The target is an HxlR family transcriptional regulator from Hyphomicrobiales.

Target sequence: MTSPPRSLCPIALALDLFGDAWSLLIVRDLMFKGICSFNGFLAAGEGIATNVLTDRLVKLEQAGIITKARDGQDGRRFVYRLTAKGAELAPVLVSMVLWSAKHTPTDAPRDMVAAMAVDPQSFAMQVIRRVAADEAGPARH

Starting minibinder sequence: MLSFEELFRRLWRRLRAEAGGDDDDEDEAVRRLVRRHFGPRALEDYDYSARRLAGYSAAARRRARFNWLQWYAFIASDNAVELLRRILR

A model of the two together, with the target as the first chain:
Amino acid sequence: MTSPPRSLCPIALALDLFGDAWSLLIVRDLMFKGICSFNGFLAAGEGIATNVLTDRLVKLEQAGIITKARDGQDGRRFVYRLTAKGAELAPVLVSMVLWSAKHTPTDAPRDMVAAMAVDPQSFAMQVIRRVAADEAGPARH
Amino acid sequence: MLSFEELFRRLWRRLRAEAGGDDDDEDEAVRRLVRRHFGPRALEDYDYSARRLAGYSAAARRRARFNWLQWYAFIASDNAVELLRRILR
């Protein structure tokens, strides 16, 4: 059962989905780090507990931000992917990177941050297009 | 066919094995890889990040090396999977 929204403010609605410490990091991992497995998210080094990760992945899937499919090599494992809706979070993540990198040291490559800063919208659109192309080609063998 | 995640996990295991569990040796292993496969500009980028995090714990520095390398390999390359295959060869 989904809870009713506390408010229809667009920022509040966004926070209902990813206003916790983990949801946007999972999106980051899918979008920018090539991580697509449960164990990959755990190993990302952010310290997320197993039950929390499970809950967040379920929430993100129910919100239409990610999908999962069974791994073709190991049917007990899932492969996670961003949806088109999820990929549209790219401008949000780009803005967060730029704000954070301006105000504190980060481990993000400087060249990447600089490319984002030159044209954040263009960078985000390229990310969105890459995700769309990946969905069109998952059946390669 | 191995995903980027699987190939990167193999690369990271190799780097850690070369380092033998020592933080300074791990930093050097990453620097050698970056210089060899990404070039001196990428090495300067890595060094900038590593220097700014020098005061953090060894665990935090390891996470930062992992994150930097994964970001760089995945985002900076037009074909990240092929890049990792070449490196692991």

All structures and binding outcomes here were computed from models of the complex, not measured.

## Mutant 1: E5T

E5T, in the binder's first helix, gave a large predicted loss. E5 had rested against the target's I35 and hydrogen-bonded to S37 and the backbone of C36 and S37. The mutant could not be placed reliably, perhaps because threonine lacks glutamate's reach and charge.

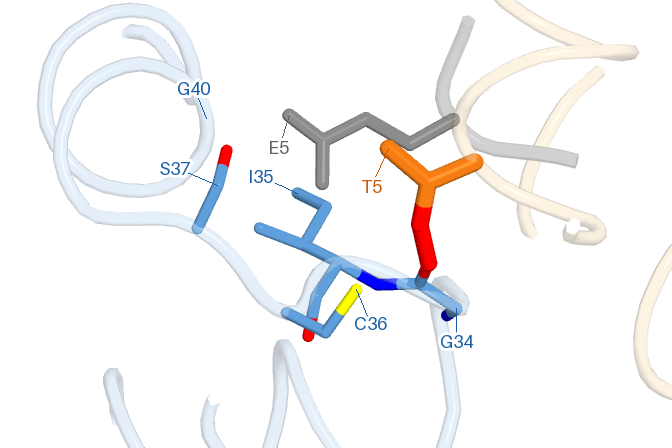
E5T beside target residues G34 to S37 and G40, with the old side chain gray, the new one orange and the target's residues blue. Throughout, dashed lines are the polar contacts of just the one model drawn; the text follows the consensus of the predictions, so the two can differ.

## Mutant 2: E5Q and D45L

With E5Q and D45L together, predicted affinity was much lower. D45, in helix 3, had hydrogen-bonded to the backbone of target R110 and D111, which a leucine side chain cannot do. No convincing complex emerged, and either mutation could be responsible.

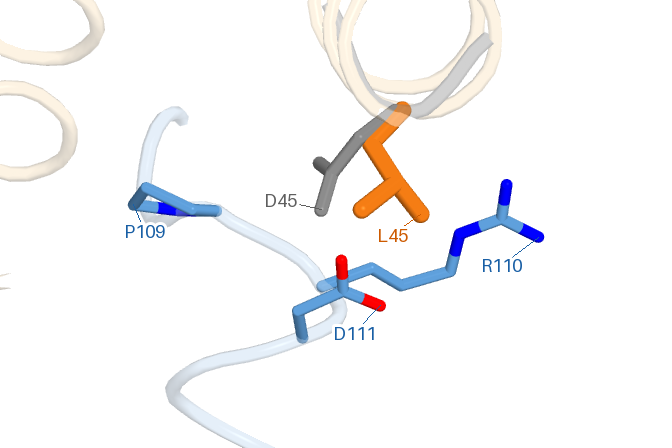
D45L laid onto the parent's pose, near target P109, R110 and D111.

## Mutant 3: N67H and W71L

N67H and W71L, both in helix 4, left predicted affinity about the same. Histidine kept a hydrogen bond to target K33, lost one to D107 and touched A44. Leucine retained tryptophan's contacts with target F32, P109 and M112 but not R28 or K33, suggesting that the large ring was dispensable.

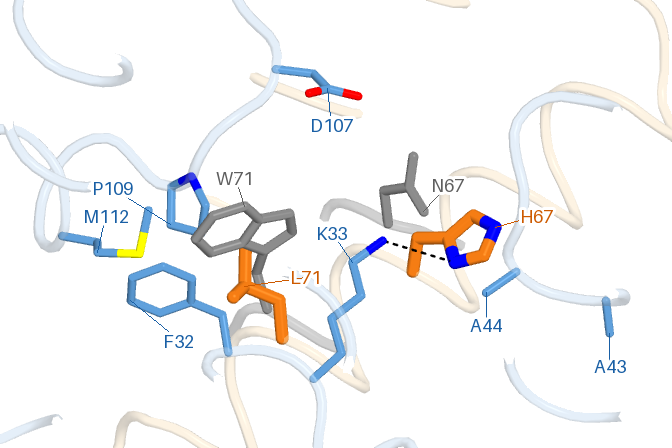
W71L and N67H among target F32, K33, A44, D107, P109 and M112.

## Mutant 4: E5Q and E6D

Pairing E5Q with E6D made the design less likely to bind, by the model, and its placement was uncertain. E6 had formed a salt bridge with target R77. Shortening it, or removing the charge next door, may have disturbed helix 1's hold.

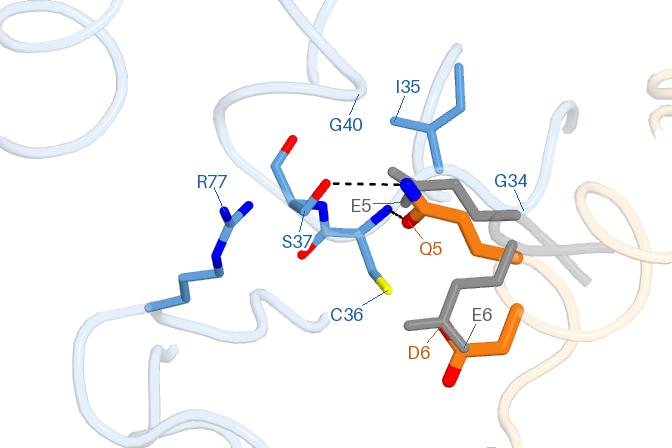
E5Q and E6D with target I35, C36, S37 and R77.

## Mutant 5: I75M

I75M, at the end of helix 4, brought a predicted gain and entered the parent sequence. Like isoleucine, methionine lay against target F32 and M112, while the binder's W71 traded target R28 for A108. A flexible chain may fit this greasy patch better, though the contacts alone do not explain the gain.

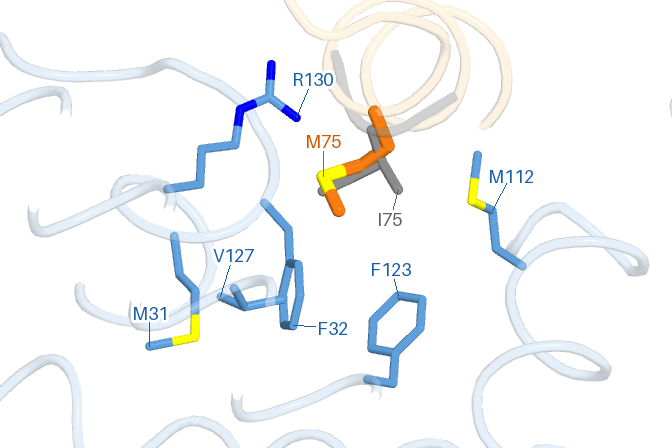
I75M near target M31, F32, M112, F123, V127 and R130.

## Mutant 6: L53F

Predicted affinity held steady with L53F in helix 3. Leucine had only grazed target P105 to D107, whereas phenylalanine settled against T106 and D107. Elsewhere, the binder's R63 lost its hydrogen bond to the target's G45 backbone. Leucine stayed.

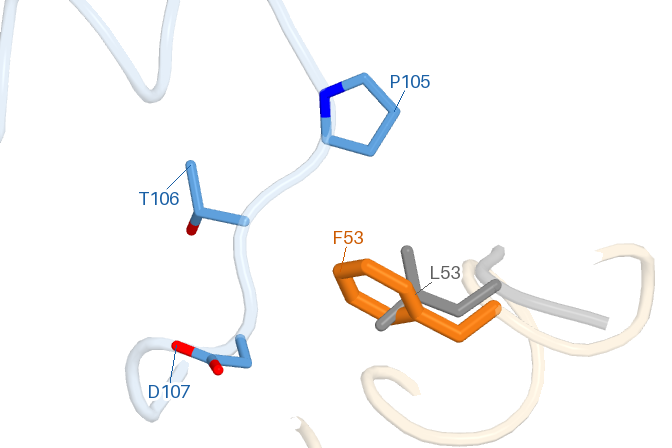
L53F alongside target P105, T106 and D107.

## Mutant 7: E5K

E5K was far less likely to bind, by the model, and yielded no dependable complex. Glutamate can accept hydrogen bonds from the target backbone at C36 and S37, a role that positively charged lysine presumably could not fill.

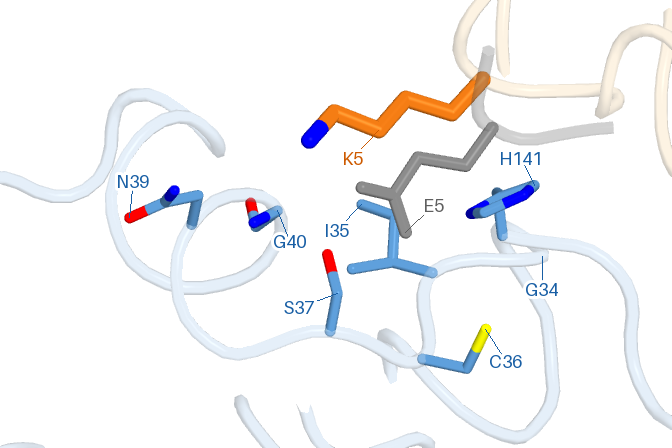
E5K near target G34 to S37, N39, G40 and H141.

## Mutant 8: W71V

W71V raised predicted affinity and was carried forward. In this parent, tryptophan had touched target F32, K33, V97, A108 and P109; valine sat against K33, P109 and M112. A compact side chain may let helix 4 seat more comfortably, although the earlier leucine, paired with N67H, had brought no gain.

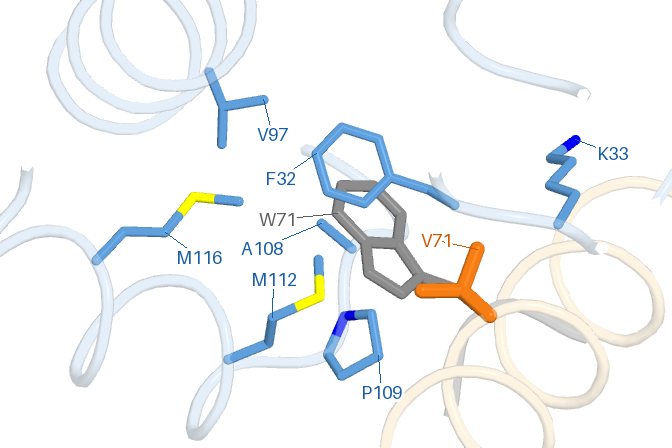
W71V among target F32, K33, V97, A108, P109 and M112.

## Mutant 9: R63Q

R63Q, in helix 4, made little difference to predicted affinity and was not kept. Arginine's contact with target G45 gave way to a hydrogen bond from glutamine to the A44 backbone, apparently an even exchange.

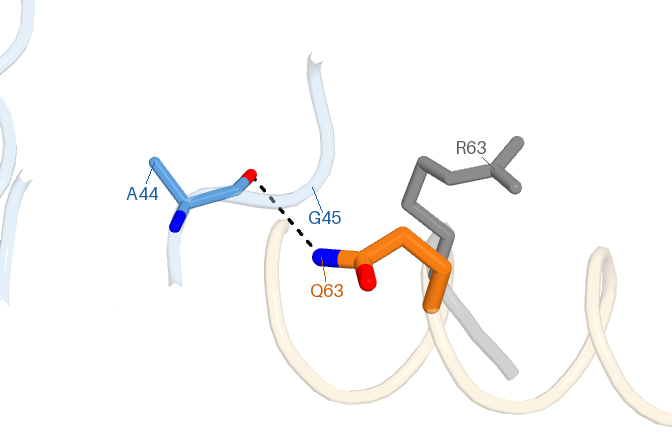
R63Q beside target A44 and G45.

## Mutant 10: Y56R

The loop mutation Y56R was neutral in the model and was left behind. Neither side chain made lasting contact with the target, although the binder's A64 lost its packing against target D107, and N67 its hydrogen bond there.

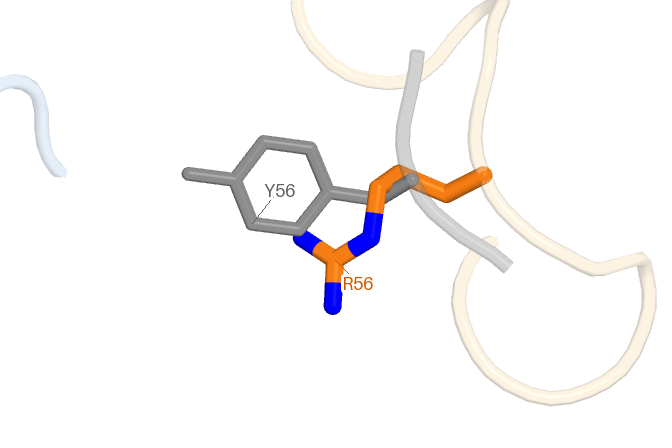
Y56R, with no target residue close enough to draw.

## Mutant 11: E5V and R63Y

A large predicted loss followed E5V with R63Y. Valine still touched target I35 but gave up the hydrogen bonds to C36 and S37. Tyrosine moved from target G45 to A44 and E46, hydrogen-bonding to both. Earlier mutants make E5V the likelier cause, though this pair cannot prove it.

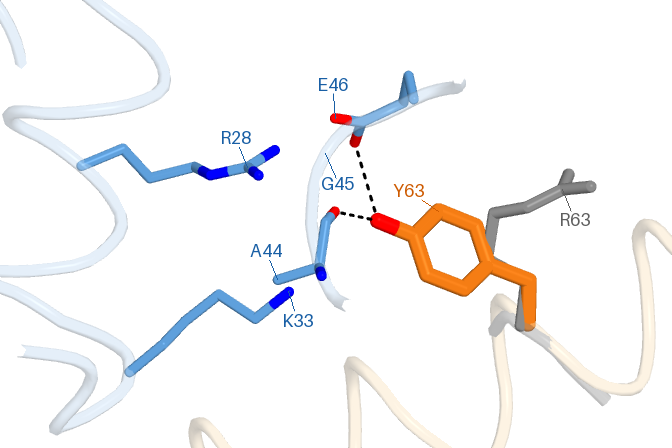
R63Y with target R28, K33, A44, G45 and E46.

## Mutant 12: R52Y

R52Y, in helix 3, sharply lowered predicted affinity. Arginine had leaned on target P105, and the mutant found no trustworthy arrangement. Tyrosine often packs well against proline, so that contact alone does not explain the loss.

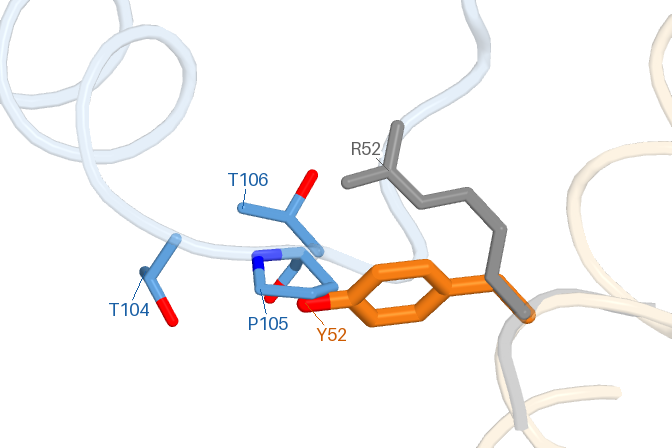
R52Y overlaid on the parent's pose, by target T104, P105 and T106.

## Mutant 13: S49T and A76N

Predicted affinity was higher with S49T and A76N, and both joined the parent sequence. In helix 3, serine had only brushed target D107 and A108; threonine packed against D107, and the binder's L53 gained contact with target P105. Loop position 76 made no consistent target contact before or after. Threonine's extra methyl group is a plausible explanation, but neither mutation was tested alone.

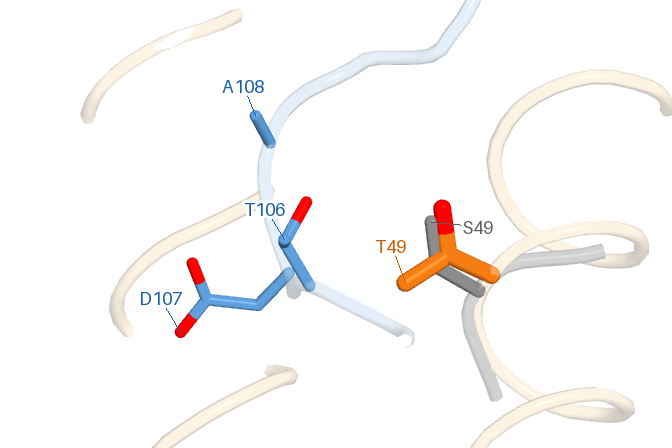
S49T next to target T106, D107 and A108.

## Mutant 14: Y56I and A64R

Y56I with A64R produced a steep predicted loss and no reliable binding mode. Y56 had only skimmed target T104 and P105, while A64, in helix 4, sat against D107. Arginine may have crowded that spot despite its complementary charge, though Y56I could also have contributed.

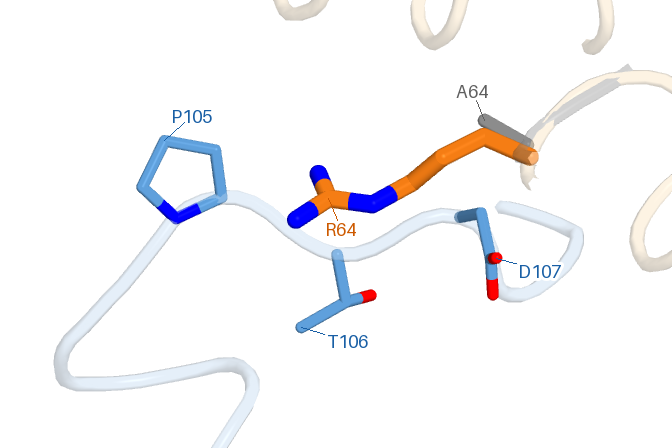
A64R placed on the parent's pose, near target P105, T106 and D107.

## Mutant 15: A73L

A73L left the design about as likely to bind, by the model, and was not adopted. Neither residue at this helix 4 position steadily touched the target, so the added bulk probably had nothing there to pack against.

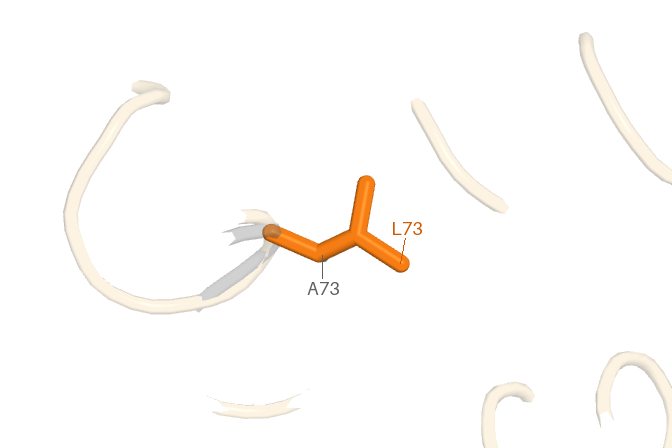
A73L, with no target residue near enough to show.

## Mutant 16: T49E

Predicted affinity fell far below the parent's with T49E. Threonine had rested on target D107, so glutamate may have brought both excess length and a repelling negative charge. The modelled complex was too uncertain to confirm this.

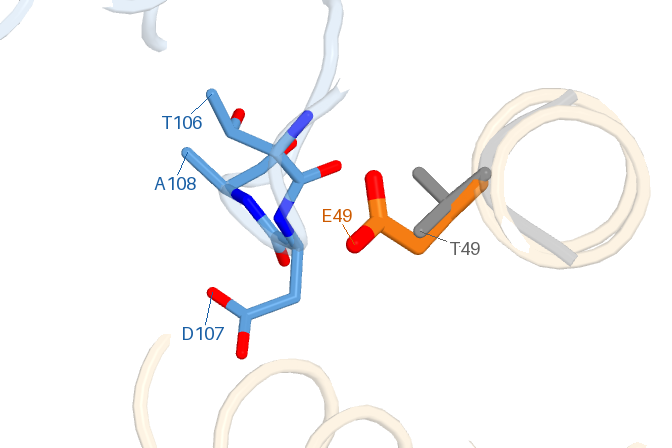
T49E superimposed on the parent's pose, beside target T106, D107 and A108.

## Mutant 17: E5K

Tried on the updated parent sequence, E5K again caused a large predicted loss. Lysine hydrogen-bonded to target S37 and touched G40, but glutamate's packing against I35 and its bonds to the C36, S37 and G40 backbone were gone. Simply reaching this loop was apparently not enough.

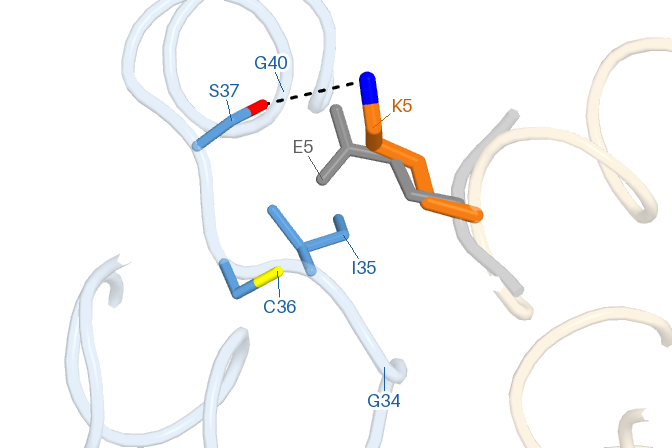
E5K with target G34 to S37 and G40.

## Mutant 18: R63Q

R63Q, also repeated, once more left predicted affinity essentially unchanged. A hydrogen bond shifted from the target's G45 backbone to that of A44, with glutamine still touching G45. The parent sequence kept arginine.

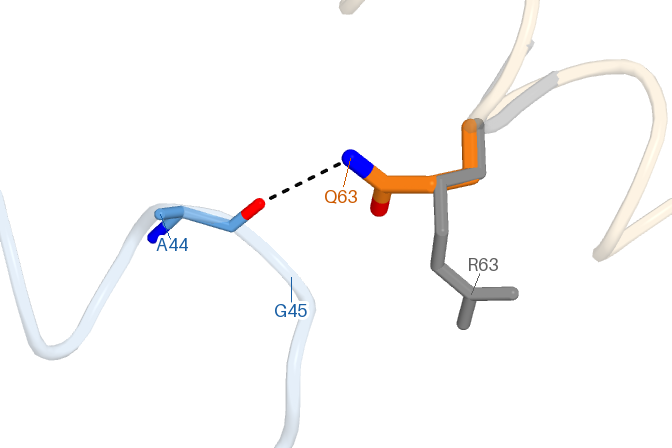
R63Q near target A44 and G45.

## Mutant 19: R52E

R52E made binding much less likely, by the model, with no well-defined placement. Glutamate, like tyrosine, could not stand in for arginine at target P105. Arginine's length or positive charge may matter, but the contacts do not say which.

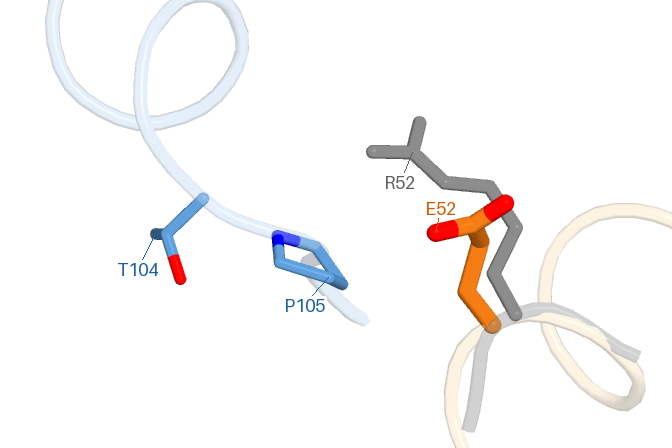
R52E laid onto the parent's pose, by target T104 and P105.

## The final design

The best design was mutant 13, carrying S49T, W71V, I75M and A76N. Its predicted affinity was much higher than the starting design's, and its interface was modelled with confidence.

Final sequence: MLSFEELFRRLWRRLRAEAGGDDDDEDEAVRRLVRRHFGPRALEDYDYTARRLAGYSAAARRRARFNWLQVYAFMNSDNAVELLRRILR

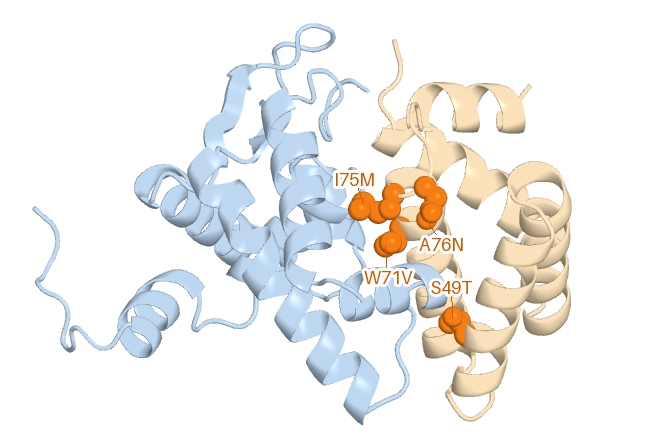
The final complex, with the target pale blue, the binder pale orange and the side chains that differ from the start as orange spheres.

## What this target wants from a binder

The predictions favor glutamate at binder position 5, where it hydrogen-bonds to the target backbone at C36, S37 and G40. Every mutant that replaced it, whether with threonine, glutamine, lysine or valine, showed a predicted loss.

Against the target's F32, K33, P109 and M112, they favor well-fitted hydrophobic side chains over sheer size: compact valine at binder position 71 and flexible methionine at 75. The binder's F4, W68, Q70, Y72 and F74 also lined this surface, but were never varied.

Along target P105 to D111, the favored binder has arginine at 52 and a small, uncharged residue such as threonine at 49. Its D45 and A64 also seem worth keeping, though each was changed only alongside another mutation.

By the model, the things to avoid are replacing E5 or R52 and putting glutamate at 49, beside target D107. Binder positions 53, 56, 63 and 73 each tolerated a substitution without benefit, so a new contact or a larger side chain did not by itself mean higher predicted affinity.